# Minibinder edits against an SseB N-terminal domain protein

The target is an SseB N-terminal domain-containing protein from Nocardiopsaceae, possibly one domain of it. Its site comprises an exposed strand edge and neighbouring loops and helices, which a 64-residue minibinder meets with a strand and two helices. All structures here are modelled, so every effect on binding is a prediction, not a measurement.

Target: MSNSDATPQNSEPESGAQSADFPVNEVEQALQEALDQSGEQSSPDPGPVSAFITALREGQVWVPLPQGSGTQDDGSVALPTLELEGSPFIPAFTSEQQLGLRSAELPYTVLATRELAEAMPDGVGLALNPGNSASVPIYPDTVSVLSQ

Starting binder: MKKLKLKLRTFSLDGDGDDDDDEEFEKAMKAFLESVEKGEMTWEEVIKKNKKLIKLMKEIAKNA

Computed backbone of the complex, before any changes:
């Protein structure tokens, strides 16, 4: 009578299988570290958050361009906004892969974060990776740190 | 003097789209917003999960 179907108990440690590739660049690596700290520590260290801000400022974002957006006749660039908490937020993704989770077919433009932040009017934020688990809001009062 | 000049387009659900040249924009944005709302995390969930991160970013910006 040997009915011991022991379930293997020793699961291998695993470097998380993601359904989408993440992280795929330096910005996303820094974002992951900042997000992981936020979920685990009661007293988070500002170092990972500061490293994320630096990486994002030095990097770029993918901004979706629904039809009618993009470069206009007067040379300006039209970008979409989402109304969140009563304020406009520009949707911006940290990689083509993150954008693809929300819209596989939308065209996009790639903008240097510093240039985008410099051009944004007061009162407008960035919604990074909206709808994704790696999402983070950058509120209008915080955007200026990305143009330094 | 090559500065990025932005023009922001806010998607409105009020349905005041009386110009049919915007029909494809509204269709694309509606699909995008639906995907965002049905995504892995809602805006409220993101804010709640990341309150400490958001606070630290605001403090860094204030001290910059």
């Amino acid at each position: 009578m040997s009915n011991s179907d022991a379930t293997p108990q020793n699961s291998e440690p695993e470097s998380g299988a993601q359904s989408a590739d993440f992280p795929v660049n330096e910005v996303e690596q820094a974002l992951q570290e900042a997000l992981d700290q936020s979920g685990e520590q009661s007293s988070p260290d500002p170092g990972p958050v500061s490293a994320f801000i630096t990486a994002l400022r030095e990097g770029q974002v993918w901004v979706p361009l629904p039809q009618g957006s993009g470069t206009q006749d007067d040379g300006s660039v039209a970008l979409p906004t989402l109304e969140l908490e009563g304020s406009p937020f520009i949707p911006a993704f940290t990689s083509e892969q993150q954008l693809g989770l929300r819209s596989a077919e939308l065209p996009y433009t790639v903008l240097a974060t510093r240039e985008l932040a410099e051009a944004m009017p007061d009162g407008v934020g960035l919604a990074l990776n909206p709808g994704n688990s790696a999402s983070v809001p950058i509120y209008p009062d915080t955007v200026s740190v990305l143009s330094q | 003097m090559k500065k990025l000049k932005l023009k922001l387009r806010t998607f409105s659900l009020d349905g005041d789209g009386d110009d049919d040249d915007d029909e494809e924009f509204e269709k694309a944005m509606k699909a995008f917003l639906e995907s965002v709302e049905k995504g892995e995390m809602t805006w409220e969930e993101v804010i709640k999960k990341n309150k400490k991160l958001i606070k630290l970013m605001k403090e860094i910006a204030k001290n910059a």

Each mutant is built on and compared with the incumbent, the best design so far; its edits carry forward only if it takes that place. Edited residues belong to the binder, and the residues they contact belong to the target.

## L6I/R9L/F25Q

Leu6 touches target Leu79, Ala119 and Met120, Arg9 hydrogen-bonds to Gly68, and Phe25 meets Pro66 and Gln67. Predicted binding is essentially unchanged. Ile6 keeps its partners, Gln25 loses Pro66, and Leu9 preserves the strand's backbone pairing, which probably matters more than arginine's side-chain bond.

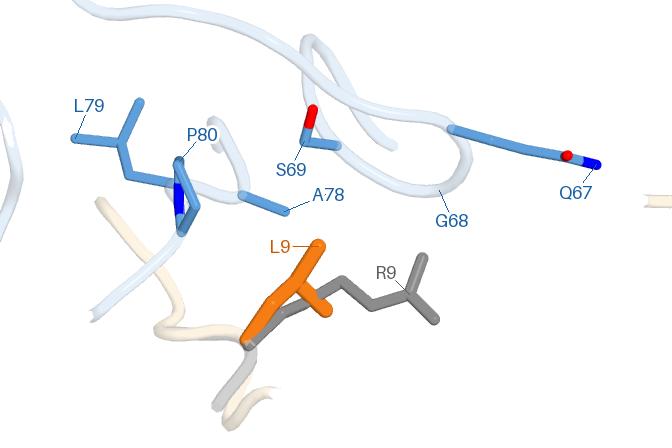
R9L near target Gly68, Ser69 and Ala78, with the old side chain gray, the new orange and target residues blue. Each close-up shows one of several predicted models, with close polar atoms joined by dashes; the description keeps to bonds found in a majority of the models.

## E40L/I47R/M57W

Glu40 engages target Asn132 and Ser133, Ile47 grazes Glu85, and Met57 lies against Phe52 and Ile53. The mutant has reduced predicted binding. Arg47 forms a salt bridge with Glu85 and Trp57 reaches further, but Leu40 retains only a backbone bond to Gly131, perhaps outweighing those gains.

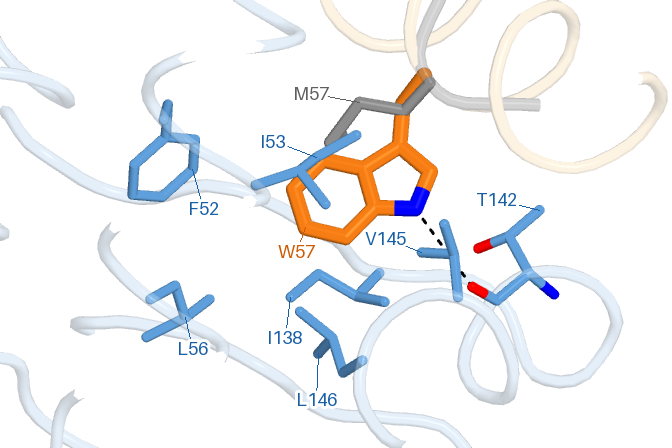
M57W among target Phe52, Ile53 and Thr142.

## L6I/F32Y/I47E

Leu6 meets target Leu79, Phe32 fills a pocket around Pro91 and Phe93, and Ile47 lies near Glu85. Predicted binding is reduced. Tyr32 loses Pro64, Arg102 and Leu106, while Glu47 bonds to Tyr139 but approaches Glu85, where like charges may repel.

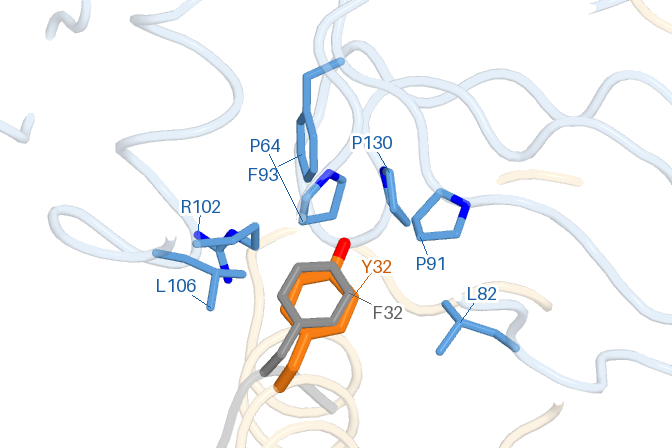
F32Y near target Pro91, Phe93 and Arg102.

## L6I/V46S/K58E

Leu6 contacts target Met120, Val46 touches Ser135, and Lys58 rests on Tyr139. Together the edits reduce predicted binding. Ile6 keeps its contacts and Glu58 scarcely reaches the target. Ser46 hydrogen-bonds to Ser135, possibly a poor exchange for valine's nonpolar packing.

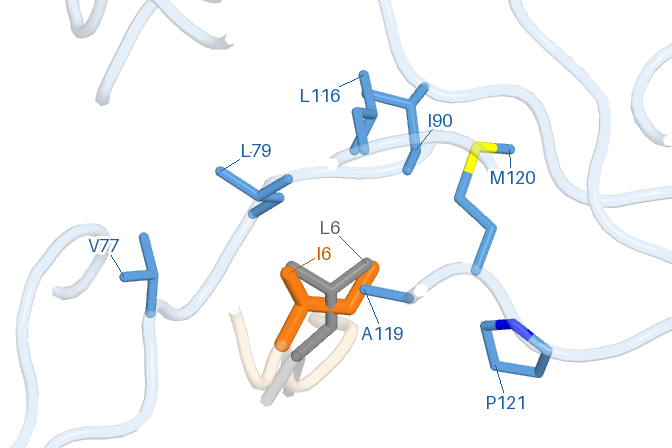
L6I beside target Leu79, Ala119 and Met120.

## T10Q/F32E/K52E

Thr10 hydrogen-bonds to target Thr81, Phe32 occupies its pocket, and Lys52 bonds to the Gln41 backbone. Reduced predicted binding follows. Both hydrogen bonds disappear, and Glu32 shifts toward Pro66 and Gln67, plausibly because a charge suits the largely nonpolar pocket poorly.

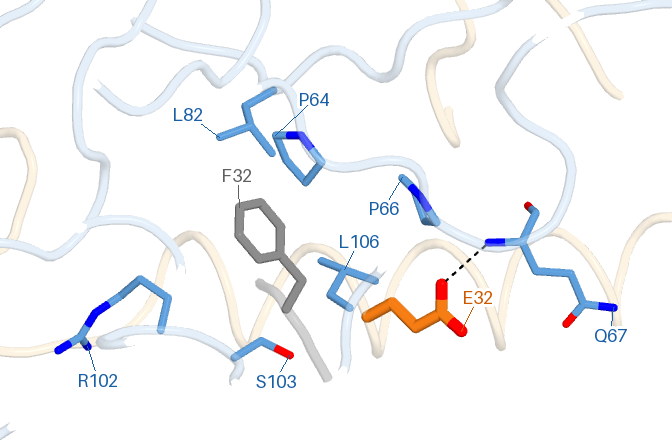
F32E near target Pro66, Gln67 and Leu106.

## F25S/L56I/K58N

Phe25 touches target Pro66 and Gln67, Leu56 covers Pro44, Pro46 and Val49, and Lys58 meets Tyr139. Predicted binding stays about level. Ser25 hydrogen-bonds to Gln67 and Ile56 preserves leucine's contacts. Asn58 loses Tyr139, suggesting that this contact is dispensable.

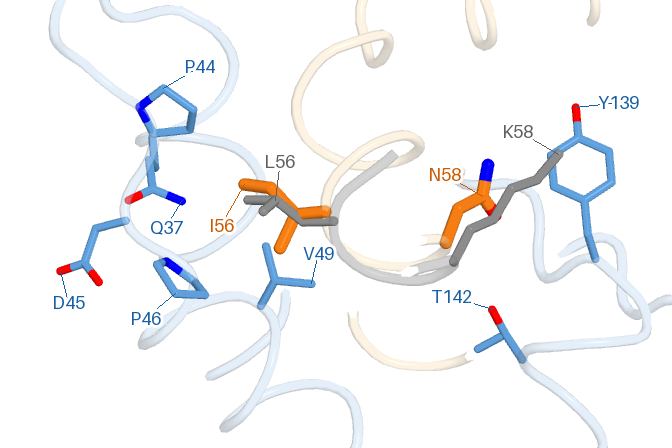
L56I and K58N near target Pro44, Val49 and Tyr139.

## L6F/K7M/E40K

Leu6 reaches target Met120, Lys7 touches Ser76 and Ala78, and Glu40 bonds to Ser133. Here predicted binding is reduced. Phe6 trades Met120 for Val77, Met7 loses Ser76, and Lys40 gives up Asn132 and Ser133. A second setback involving Glu40 hints that its loop contacts matter.

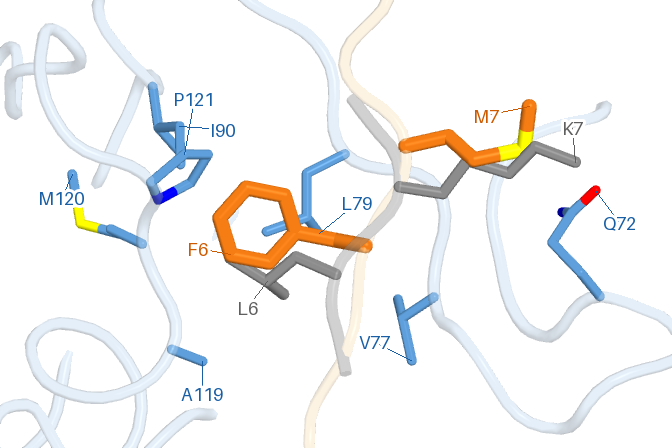
L6F and K7M near target Val77, Leu79 and Met120.

## M29A/G39A/L56A

Met29 spans target Pro66 and Pro80, Gly39 skims Gly131, and Leu56 covers Pro44, Pro46 and Val49. Predicted binding is reduced. Ala39 touches Gly131, but Ala29 keeps only Pro66 and Ala56 only Val49; the shorter side chains probably leave nonpolar surface uncovered.

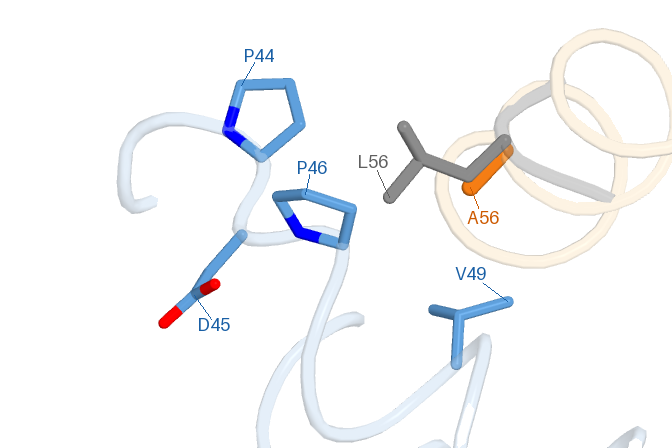
L56A beside target Pro44, Pro46 and Val49.

## L4Y/R9H/I54N

Leu4 contacts target Val77 and Ala119, Arg9 bonds to Gly68, and Ile54 meets Pro137 and Tyr139. These edits leave predicted binding roughly unchanged. Tyr4 finds Leu111, Glu115 and Leu116, His9 maintains strand pairing, and Asn54 keeps its partners, so little contact appears lost overall.

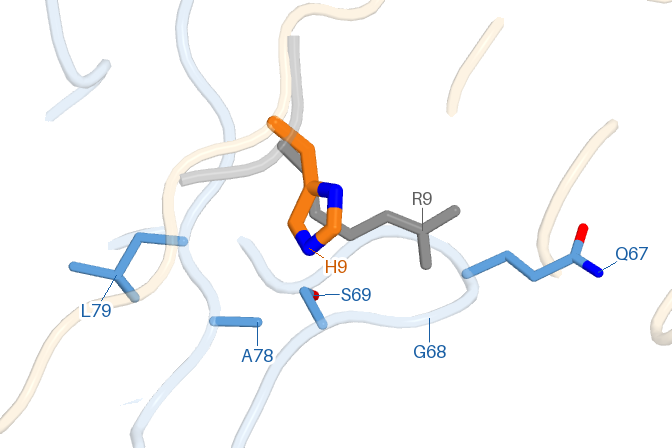
R9H near target Gly68, Ala78 and Leu79.

## M29F/E40L/I60T

Met29 touches target Pro66 and Pro80, Glu40 engages Ser133, and Ile60 lies on Val49, Ser50 and Ile53. Predicted binding is sharply reduced. The model cannot place this binder reliably, so contacts offer no explanation, although three separate patches are altered at once.

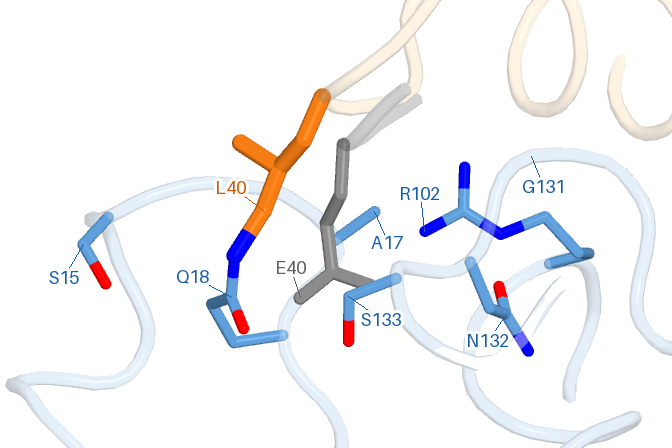
E40L with target Gly131, Asn132 and Ser133.

## K7Q/M57H/I60H

Lys7 touches target Ser76 and Ala78, while Met57 and Ile60 flank Ile53. Predicted binding is greatly reduced, and the binder's placement is again uncertain. Two polar histidines may suit the hydrophobic helix face poorly, but no dependable contacts confirm this.

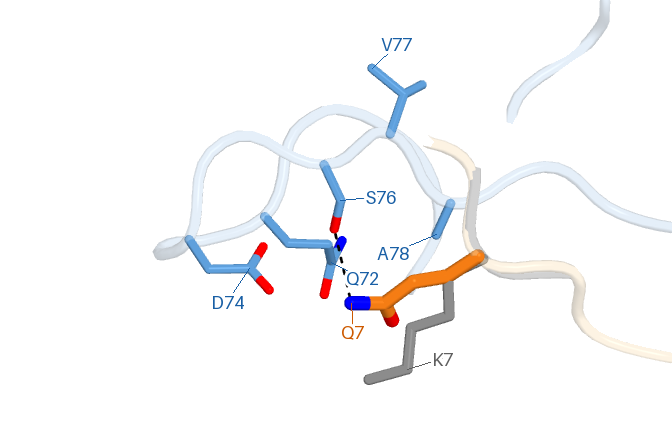
K7Q with target Asp74, Ser76 and Ala78.

## R9S/I47M/K58Y

Arg9 bonds to target Gly68, Ile47 brushes Glu85, and Lys58 touches Tyr139. The combination reduces predicted binding. Ser9 keeps strand pairing, Met47 meets Glu85, and Tyr58 moves to Asp141. The Gly68 and Tyr139 contacts were lost harmlessly before, so the cause is unclear.

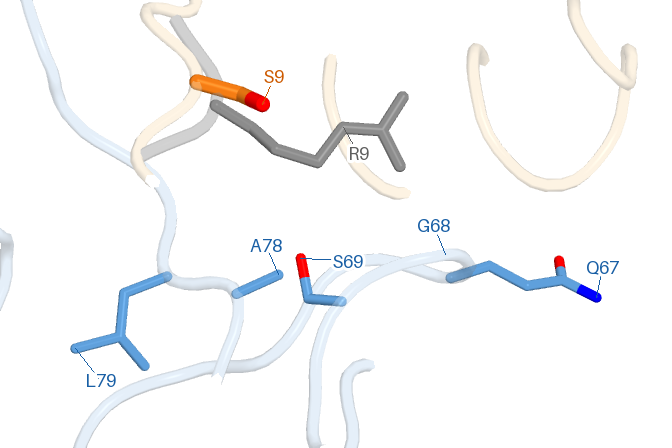
R9S near target Gly68, Ala78 and Leu79.

## L4P/L8E/I60G

Leu4 touches target Val77, Leu8 nestles among Ile90, Pro121 and Val124, and Ile60 meets Val49 and Ile53. Predicted binding is reduced. None of the replacements holds a lasting contact, probably because proline and glycine lack reach and glutamate resists burial.

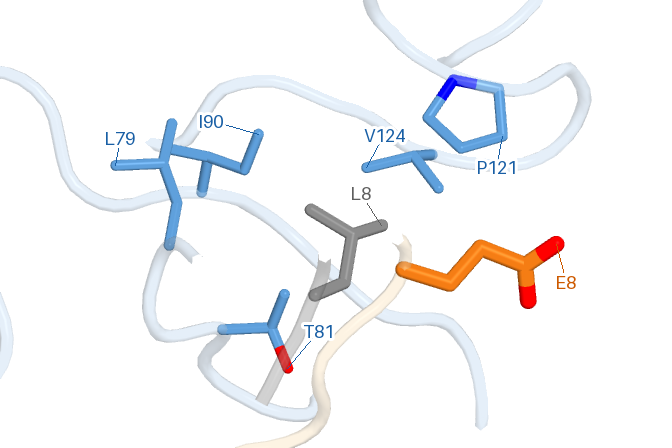
L8E near target Ile90, Pro121 and Val124.

## L4M/F32P/L53A

Leu4 meets target Val77 and Ala119, Phe32 sits against Pro91 and Phe93, and Leu53 touches Val49 and Val136. Predicted binding is about unchanged. The pose shifts: Met4 adds Leu111 and Glu115, Pro32 meets Pro130 and Gly131, and Ala53's backbone bonds to Ser38. Rearrangement may compensate for the lost packing.

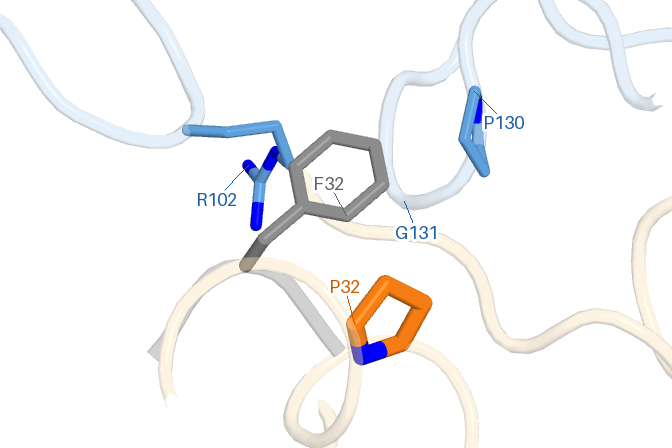
F32P near target Pro130 and Gly131, with the old binder laid onto the new pose.

## L13K/A28S/K58E

Leu13 has no persistent contact, Ala28 touches target Pro66, and Lys58 meets Tyr139. Predicted binding is improved, making this the incumbent. Ser28 keeps Pro66 and adds a hydrogen bond to the Gln67 backbone. That may explain the gain, since Lys13 and Glu58 make little or no contact, but no mutant isolates it.

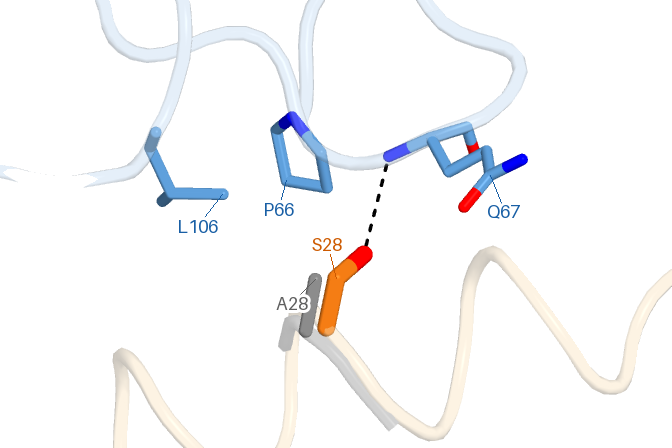
A28S beside target Pro66 and Gln67.

## L6I/K7R/E24A

In the incumbent, Leu6 touches target Leu79, Leu116, Ala119 and Met120, Lys7 forms a salt bridge with Asp74, and Glu24 hydrogen-bonds to Gln67. With improved predicted binding, this mutant takes over. Ile6 loses Leu116 and Ala24 merely touches Gln67. Arg7 keeps the salt bridge and adds a hydrogen bond to Ser76, a plausible contributor given arginine's multiple donor groups.

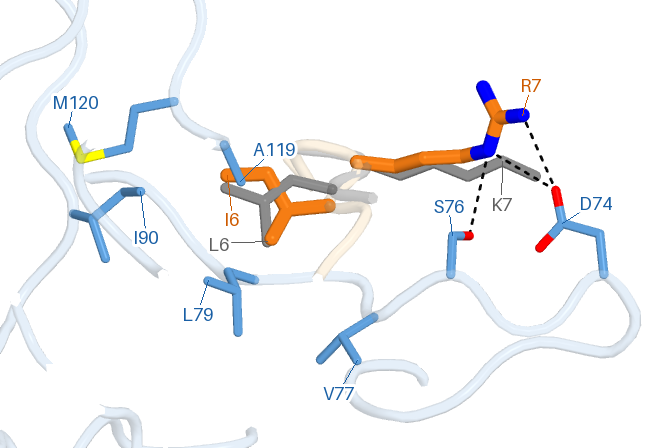
K7R and L6I near target Asp74, Ser76 and Leu79.

## I6V/L53I/A61G

Ile6 reaches target Met120, Leu53 contacts Ala34, Leu35, Val49 and Val136, and Ala61 meets Thr142 and Val145. Predicted binding is greatly reduced. Val6 loses Met120, Ile53 touches only Pro44 and Val49, and Gly61 nearly disengages. Binder Arg7 also loses its side-chain bonds, suggesting that small packing losses loosen the wider interface.

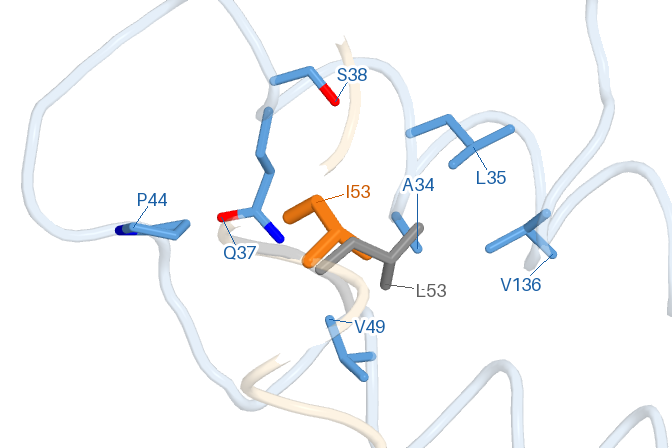
L53I near target Leu35, Val49 and Val136.

## R7Y/K52S/M57H

Arg7 engages target Asp74 and Ser76, Lys52 bonds to Gln41, and Met57 contacts Val49, Phe52, Ile53 and Ile138. A large reduction in predicted binding results. Tyr7 loses both side-chain bonds, Ser52 bonds instead to Gly39, and His57 loses Phe52 and Ile138. Polar and hydrophobic losses probably add up.

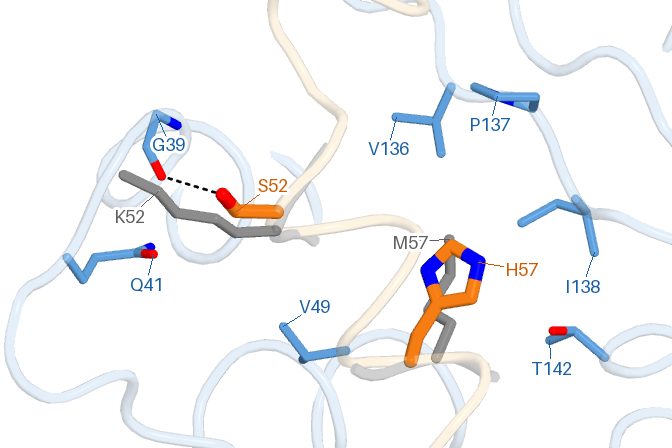
M57H and K52S near target Gly39, Val49 and Ile138.

## What the target wants from a binder

The best design carries L6I/K7R/L13K/E24A/A28S/K58E. Its predicted binding is greatly improved over the start, and its interface is confidently modelled.

Final binder: MKKLKIRLRTFSKDGDGDDDDDEAFEKSMKAFLESVEKGEMTWEEVIKKNKKLIKLMEEIAKNA

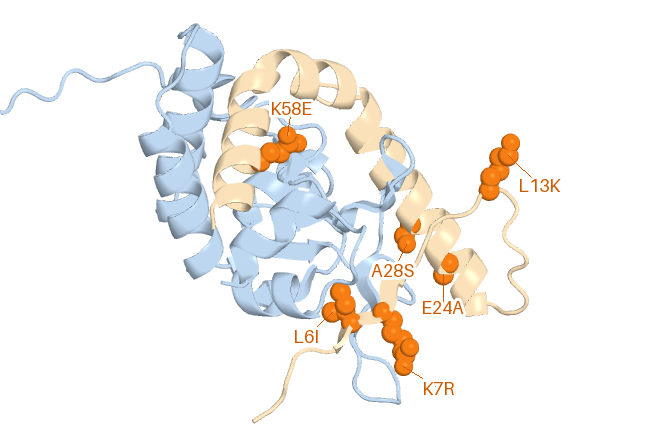
The final complex, target pale blue and binder pale orange, with changed side chains as orange spheres.

Because the edits came in groups, individual preferences are inferences. The predictions favor a binder strand paired with target Val77, Leu79 and Thr81, carrying leucine or isoleucine at position 6, leucine at 8, and arginine at 7 to meet target Asp74 and Ser76. Binder positions 4, 25 and 58 appear more tolerant.

In the binder's first helix, they favor Ser28 against the target's Gln67 backbone and Met29 over its prolines. Binder Phe32 suits the nonpolar pocket, although a shifted pose manages without it. Binder Glu40 seems worth keeping for the target's Gly131–Ser133 loop.

In the second helix, the predictions favor binder Leu53, Leu56, Met57 and Ile60 covering the hydrophobic surface around target Val49 and Ile53. They disfavor shortening position 56 or 60, polar residues at 57 or 60, a charge at 8 or 32, and an acidic side chain beside target Glu85.